Nanobody substitutions against bacterial ClpS

The target is the bacterial ATP-dependent Clp protease adapter protein ClpS.

Target sequence: MPAPHTDTTRQQDRLEQHTPPPKQYGVFLINDDYTPMDFVVGILQDIFRLPEERAVAVMLQVHHEGKGLCGIYQKDIAETKSHQVHSRAKQAGHPLLSTVEEV

Starting nanobody (VHH), numbered sequentially along the chain: EVQLVESGGGVVQPGGSLRLSCAASGFDFSILFMSWVRQAPGKGPEWVSSIWLKKGETMYADSVKGRFTISRDNSKNTLYLQMNSLRPEDTALYYCAKDFRRGGPFDRSSQGTLVTVSS

In silico complex, binder last:
């Protein structure tokens, strides 16, 4: 049998192995014909911290495919970011929607 | 000072064509997008088309897809909208928008150009 600290390590390893990883959620933007594209890029940069080229690529995906993935987070963070999108869009008078979906 | 000057509007019959221009002056064209926006009488602003100035990729509202073409000439700081197969519902004041502001038509440094489609 290993030393006593080895037993403590094995017990912690078993607990970690039995703890399921946190569920992850994707935050998506949904296309519409009214929200300006620079507004969408700004949202992606400010809320989702994407660099400019990546933010434009996601905005184009939203336009071409109907929705685009902004990022993947644990549930509470994903919901907070979706709320921030809606709050900013409402303040600016835009109909931009976001959704939160388990991934 | 930023100035945008639209031109090329006029009266045209249904099925006709017009080409709008938007000349920009006094401004650094390092902005991401230029857009065409229109406003029909008694209605709010409607986004029509945008172009990503750096890469040239274009986008269109569903109502104009296949009929309108946005383009630009960076050497002349000019944005274009080729409008084909015009319909009475295309009647509106058309203007271009550029910018650092989030949200399109509130950057009103321009008068727009009127397009009237009628028999």

The structures and binding effects described here, however plausible, are computed predictions and not measurements.

Trial 1 makes F33L/R102W in the starting design, the first parent. Binder F33 rests against target M37, D38, V41, V56 and M59, while R102 has no steady partner. In the prediction, the pair appears to compromise binding severely. No reliable pose emerges, possibly because leucine is too small to cover the mostly hydrophobic patch under the ring.

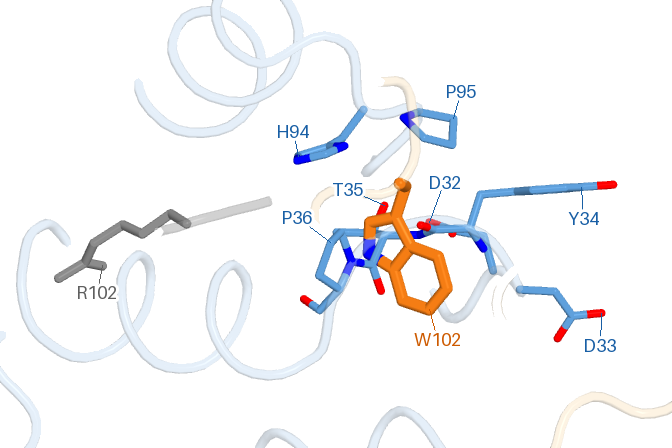
R102W overlaid on the parent's pose near target D33, Y34 and H94, with the old side chain gray, the new one orange and target residues blue. Only one of the repeated predictions is pictured each time, with dashes for its possible hydrogen bonds; the description keeps to bonds found in a majority of the models.

Trial 2 is F33R/K54Y/D99R/R101K. Apart from F33 on its patch, only binder D99 reaches the target, grazing its D38. The variant's predicted affinity comes out far behind the parent's. It cannot be placed with confidence, and burying a charged arginine among methionines and valines is one likely cost.

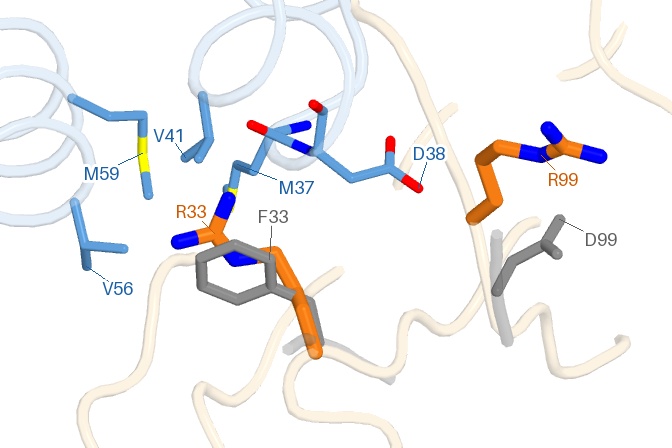
F33R and D99R on the parent's pose, with target M37, D38, V41, V56 and M59.

Trial 3 is S50G/K55R/R102N/G103F. Binder S50 touches target M37, K55 forms a salt bridge with target E53, and the other two make no lasting contact. Modeling suggests that the set greatly loosens binding. With no dependable pose, the contacts cannot say which substitution is responsible.

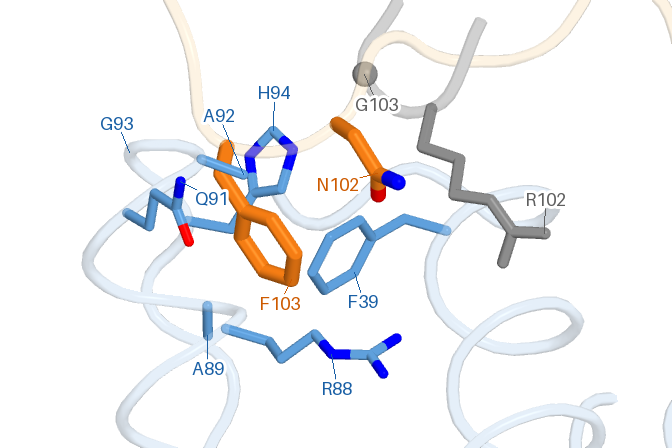
G103F and R102N on the parent's pose, near target F39, R88, Q91 and H94.

Trial 4, K55H/R102Y, replaces the binder lysine paired with target E53 and the unengaged R102. What it does, in the model, is sharply reduce binding. The binder's position becomes uncertain. Histidine is shorter than lysine and mostly uncharged, so the salt bridge probably suffers, though R102 is also changed in two earlier losses.

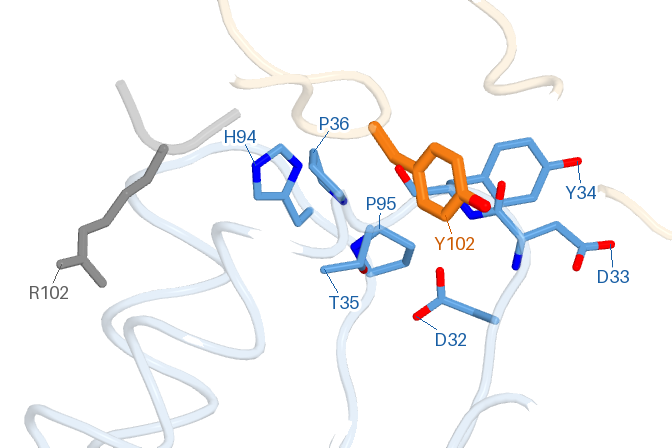
R102Y on the parent's pose, beside target D32 through P36, H94 and P95.

Trial 5 is F33K/M59I. Binder F33 covers the patch around target M37 and V56, and the binder's M59 lies against target M37, L60 and H63. The pair is predicted to leave the nanobody a much weaker binder. No clear binding mode is found. A charge in place of the ring and a shorter, branched residue in place of methionine could each disturb the packing around target M37.

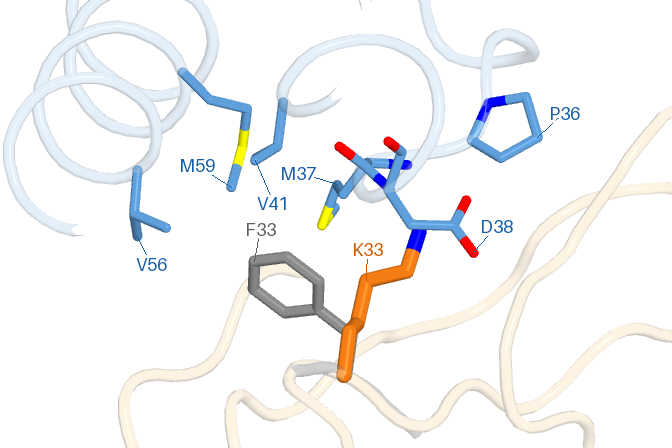
F33K on the parent's pose, among target M37, D38, V41, V56 and M59.

Trial 6, F33K/R101K, replaces the same ring along with binder R101, which has no stable contact. For this binder, the combination is expected to hinder binding badly. The pose is again unresolved. Since R101K is conservative and binder M59 is intact, lysine on the hydrophobic patch is the likelier cause.

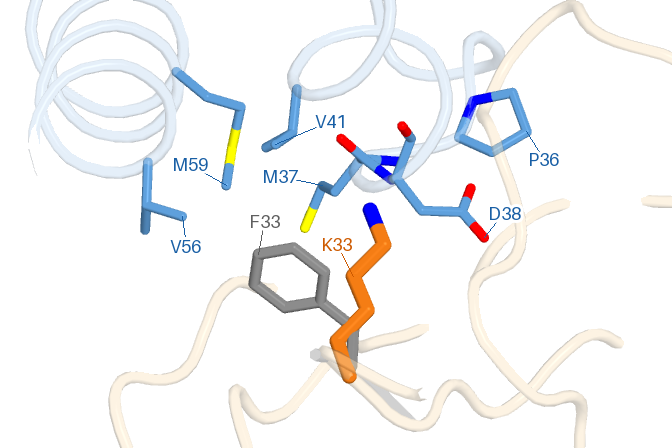
F33K overlaid on the parent's pose, facing target P36, M37, V41 and V56.

Trial 7 is R101Y/G104R, at two binder positions in the CDR3 loop that have no steady hold on the target. The computed effect on binding appears to be about neutral, and the starting design stays the parent. Y101 leans on target Y34, while R104 finds no partner. The loop seems to tolerate these changes while it is so little engaged.

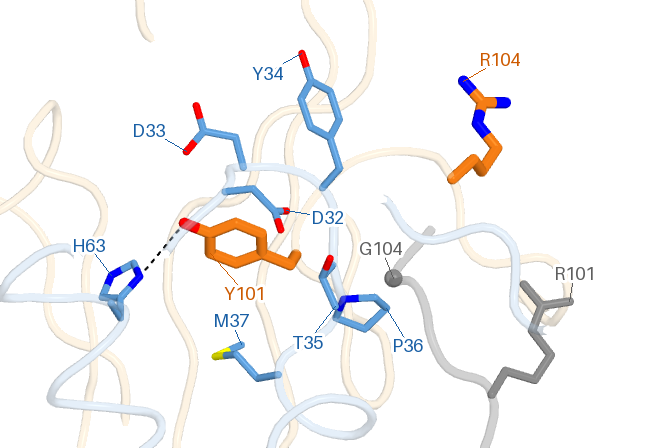
R101Y and G104R near target D33, Y34 and M37, with the parent laid onto the new pose.

Trial 8 is D28T/W52Y/T58A/F100V. Of these binder residues only W52 has steady contacts, lying against target E53 and V56. The variant's predicted affinity comes out far ahead, and it becomes the parent. Y52 stays on V56 and hydrogen bonds to target E52, while A58 and V100 brush target H64 and M37, respectively. Binder G103 also gains a backbone-to-backbone hydrogen bond with target D33. Tyrosine may suit a spot where hydrophobic and acidic surfaces meet, and the smaller valine may let CDR3 settle closer, but no substitution is tested alone.

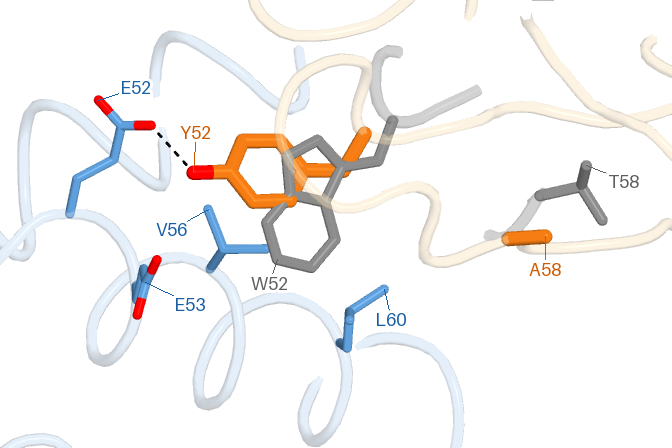
W52Y and T58A with target E52, E53, V56 and L60.

Trial 9 is S50N/R101K/G103D/G104L. In the new parent, binder S50 touches target M37, and both glycines bond to the backbone of target D33. Binder R101 now hydrogen bonds to target N31 and the backbone of D32 and T35, and lies along Y34 and M37. The modeled complex suggests that the set loosens binding considerably. N50 still meets M37 and K101 keeps the N31 and D32 bonds, but the T35 bond is gone. D103 and L104 lose their D33 bonds and rest on target Y34, with L104 also on P36, and binder F33 leaves target D38. Glycine's flexibility may be what allows the backbones to pair.

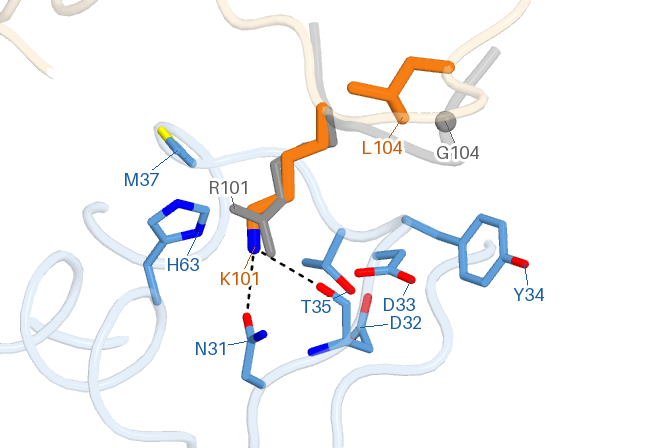
R101K and G104L with target N31 through T35, M37 and H63.

Trial 10 is F33L/S50R/K54E/R101L. Binder F33 and S50 both touch target M37, K54 skims target E52, and R101 holds the target's N31 to T35 loop. The predicted effect is to cut binding sharply. No trustworthy pose results. Leucine cannot supply arginine's side-chain hydrogen bonds, and E54 would bring negative charge toward target E52, so several causes are plausible.

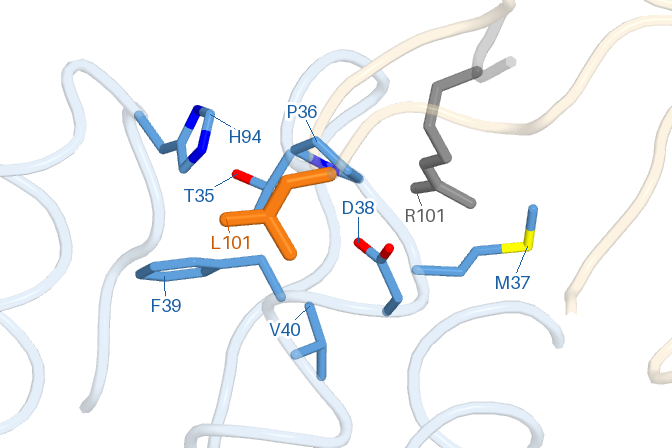
R101L on the parent's pose, near target T35 through V40 and H94.

Trial 11 is F29S/Y52W/A58T/G104A. Binder F29 has no steady contact, Y52 bonds to target E52, A58 grazes target H64 and G104 pairs with target D33. The set leaves a far weaker binder in the model. W52 returns to target E53 and V56 without the hydrogen bond, and S29, T58 and A104 hold nothing. Binder L32 and W47 pick up packing, but E57 loses target L60, and D99 and R101 lose bonds to the backbone of target M37 and D32. The new packing apparently cannot replace the lost hydrogen bonds.

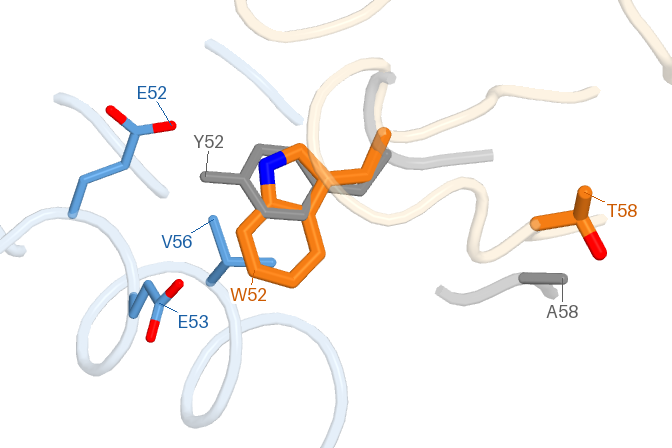
Y52W and A58T with target E52, E53 and V56.

Trial 12 is F29Y/A58T/V100F/R101P. Binder F29 is unengaged, A58 and V100 lightly touch target H64 and M37, and R101 grips the target loop. For this binder, the set is predicted to hinder binding strongly. P101 makes no steady contact, binder D99 loses target M37, and F33 loses target D38. Binder F100 and W47 do settle on M37, and R102 reaches target D32 and P36, but this seems too little to offset the missing R101 network.

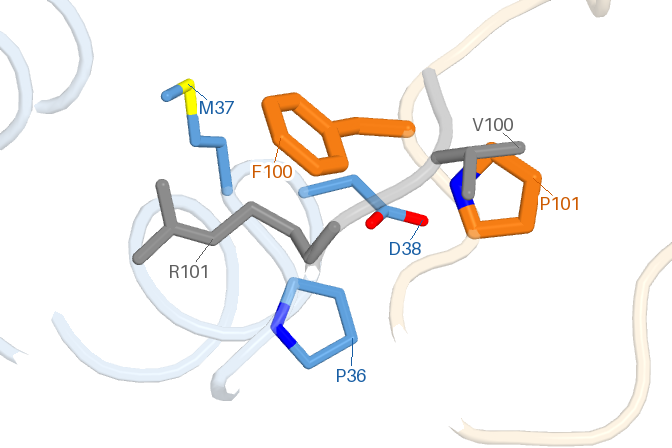
R101P and V100F near target P36, M37 and D38, with the parent laid onto the new pose.

Trial 13 is S50W/A58I/D99I/R101Y. Binder D99 sits against target P36, M37 and D38 and hydrogen bonds to the backbone of the latter two, despite the like charge of D38. S50 touches target M37, A58 grazes target H64 and R101 holds the loop. As computed, the set appears to compromise binding heavily. No pose is convincing. R101Y is tolerated in trial 7, but here it removes an engaged arginine, along with the D99 carboxylate, and W50 may add crowding.

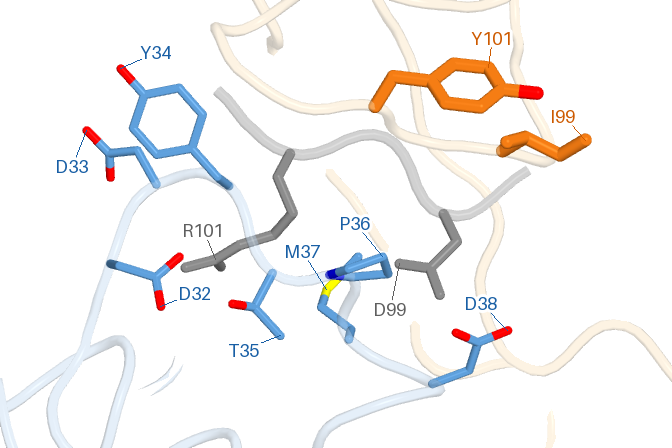
R101Y and D99I on the parent's pose, along target D32 through D38.

Trial 14, F33W/Y52W, enlarges the binder ring on the hydrophobic patch and the one that meets target E52 and V56. Its predicted affinity comes out far behind the parent's. W33 retains only target M37 and M59, W52 touches E52 and V56 without a hydrogen bond, and binder S50 loses M37, although K54 gains a salt bridge to target E52. The larger rings seem to fit these sites less well.

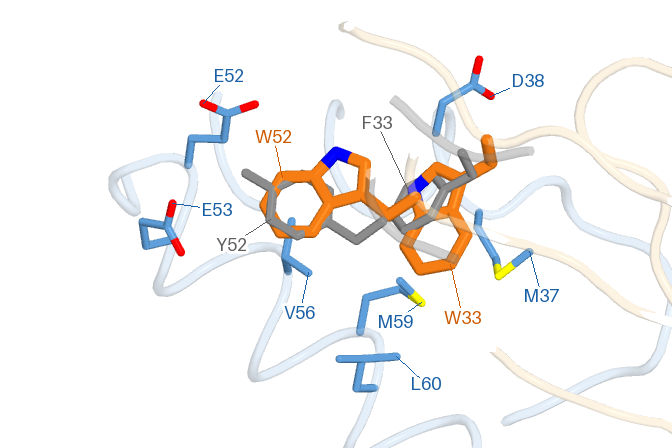
F33W and Y52W with target M37, D38, E52, V56 and M59.

Trial 15 is D99L/R102I. Binder D99 bonds to the backbone of target M37 and D38, and R102 rests on target D33. Modeling suggests that the pair greatly loosens binding, and it gives no settled pose. An aspartate is well suited to the exposed backbone amides at the start of a helix, so losing it probably costs more than relieving the repulsion from D38 gains. R102I may contribute too.

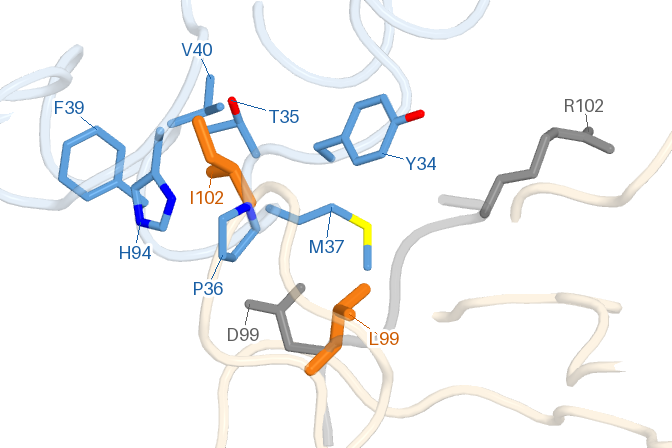
R102I and D99L on the parent's pose, near target Y34, P36, M37 and F39.

Trial 16 is F33W/E57Y/D99I/G104L. These binder residues meet, in order, the target's hydrophobic patch, L60, the M37 and D38 backbone, and the D33 backbone. What the set does, by prediction, is reduce binding steeply. The binder cannot be located reliably, so the cause stays open, though F33W, D99I and G104L each appear in earlier losses.

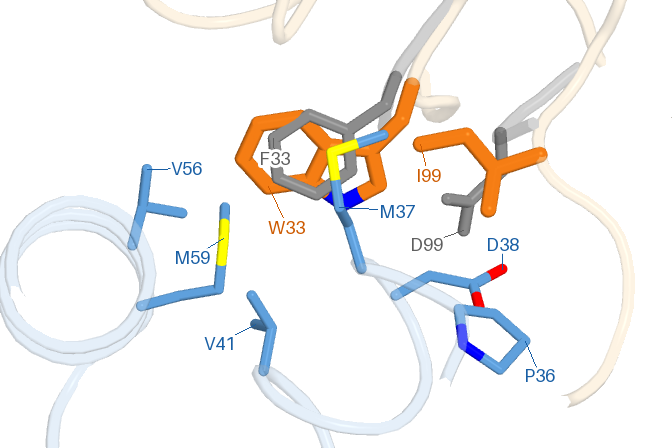
F33W and D99I on the parent's pose, with target P36, M37, D38 and V41.

Trial 17 is F29S/D107P, and neither binder residue has a steady target contact. The pair is predicted to leave the nanobody a much stronger binder, and the variant becomes the parent. S29 and P107 do not engage the target either, so their contacts do not explain the gain. Proline might stiffen the base of CDR3 in a useful shape. F29S also occurs in the loss of trial 11, but among other substitutions, so neither change can take sole credit.

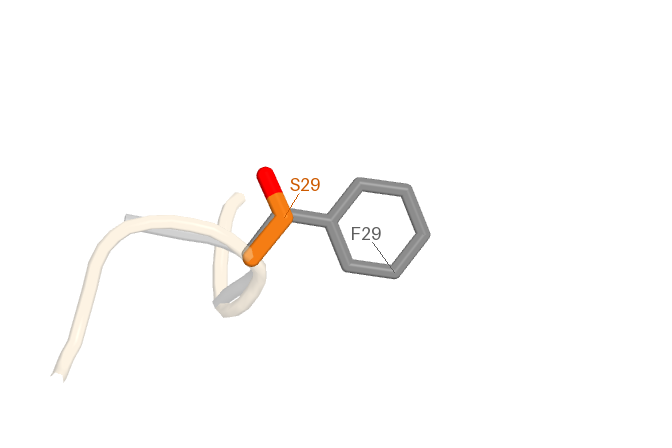
F29S, with no target residue near enough to be drawn.

Trial 18 is S50D/Y52D. Binder S50 touches target M37, and Y52 bonds to target E52 while resting on V56. For this binder, the pair is expected to hinder binding greatly. The pose shifts, with D50 just reaching target H63 and D52 meeting target L60 and hydrogen bonding to H64. Binder F33 trades target D38 and V41 for L60 and H63, and L32 moves from target V41 to V56. Added carboxylates probably sit poorly on a hydrophobic surface with an acidic rim.

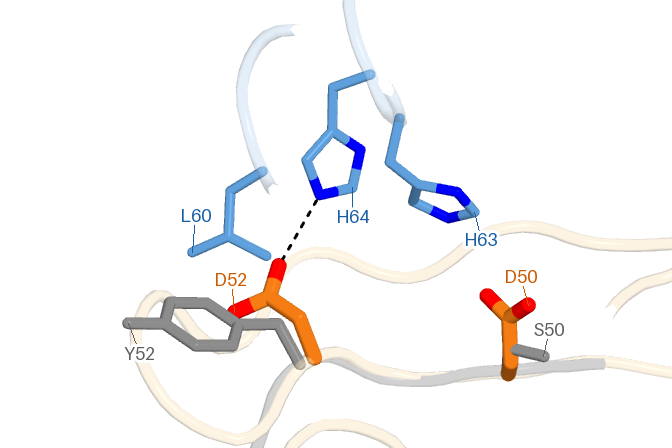
Y52D and S50D near target L60, H63 and H64, with the parent laid onto the new pose.

The best design is that of trial 17, which carries D28T/F29S/W52Y/T58A/F100V/D107P. It is predicted to bind far better than the start, and its interface is modeled with confidence.

Final sequence: EVQLVESGGGVVQPGGSLRLSCAASGFTSSILFMSWVRQAPGKGPEWVSSIYLKKGEAMYADSVKGRFTISRDNSKNTLYLQMNSLRPEDTALYYCAKDVRRGGPFPRSSQGTLVTVSS

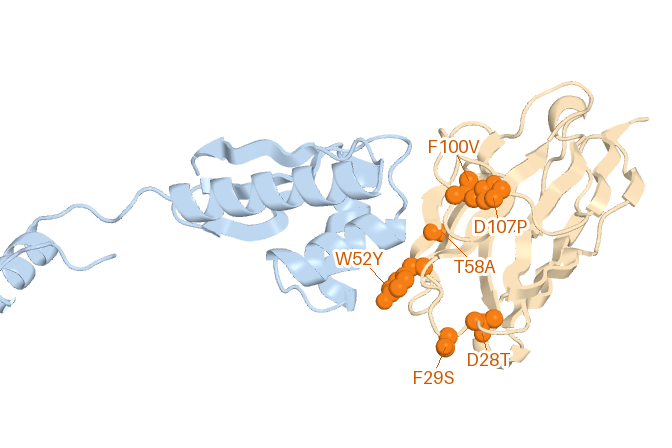
The whole final complex, with the target pale blue, the binder pale orange and side chains that differ from the start as orange spheres.

The predictions favor a binder that covers the hydrophobic face of the ClpS helices with closely fitting side chains. Binder F33 is central, spanning target M37, D38, V41, V56 and M59. Around it, binder L32 meets target V41, a small S50 meets target M37, E57 meets target L60, and binder M59 lies on target M37, L60 and H63.

At the acidic rim they favor hydrogen bond donors and positive charge: binder Y52 for target E52, K54 and K55 for target E53, and R102 for target D33. They also favor a CDR3 that grips the target backbone, with D99 bonding to M37 and D38, R101 to D32 and T35, and G103 to D33. Binder V100 and G104 accompany this arrangement, and the S29/P107 pair improves predicted binding without steady contacts of its own.

The changes to avoid, by these predictions, are charged, smaller or bulkier replacements for binder F33, tryptophan at 52, acids at 50 and 52, hydrophobic residues at 99, and removal of R101 or the loop glycines once CDR3 is engaged. Every trial combines substitutions, so these preferences for single positions remain inferences.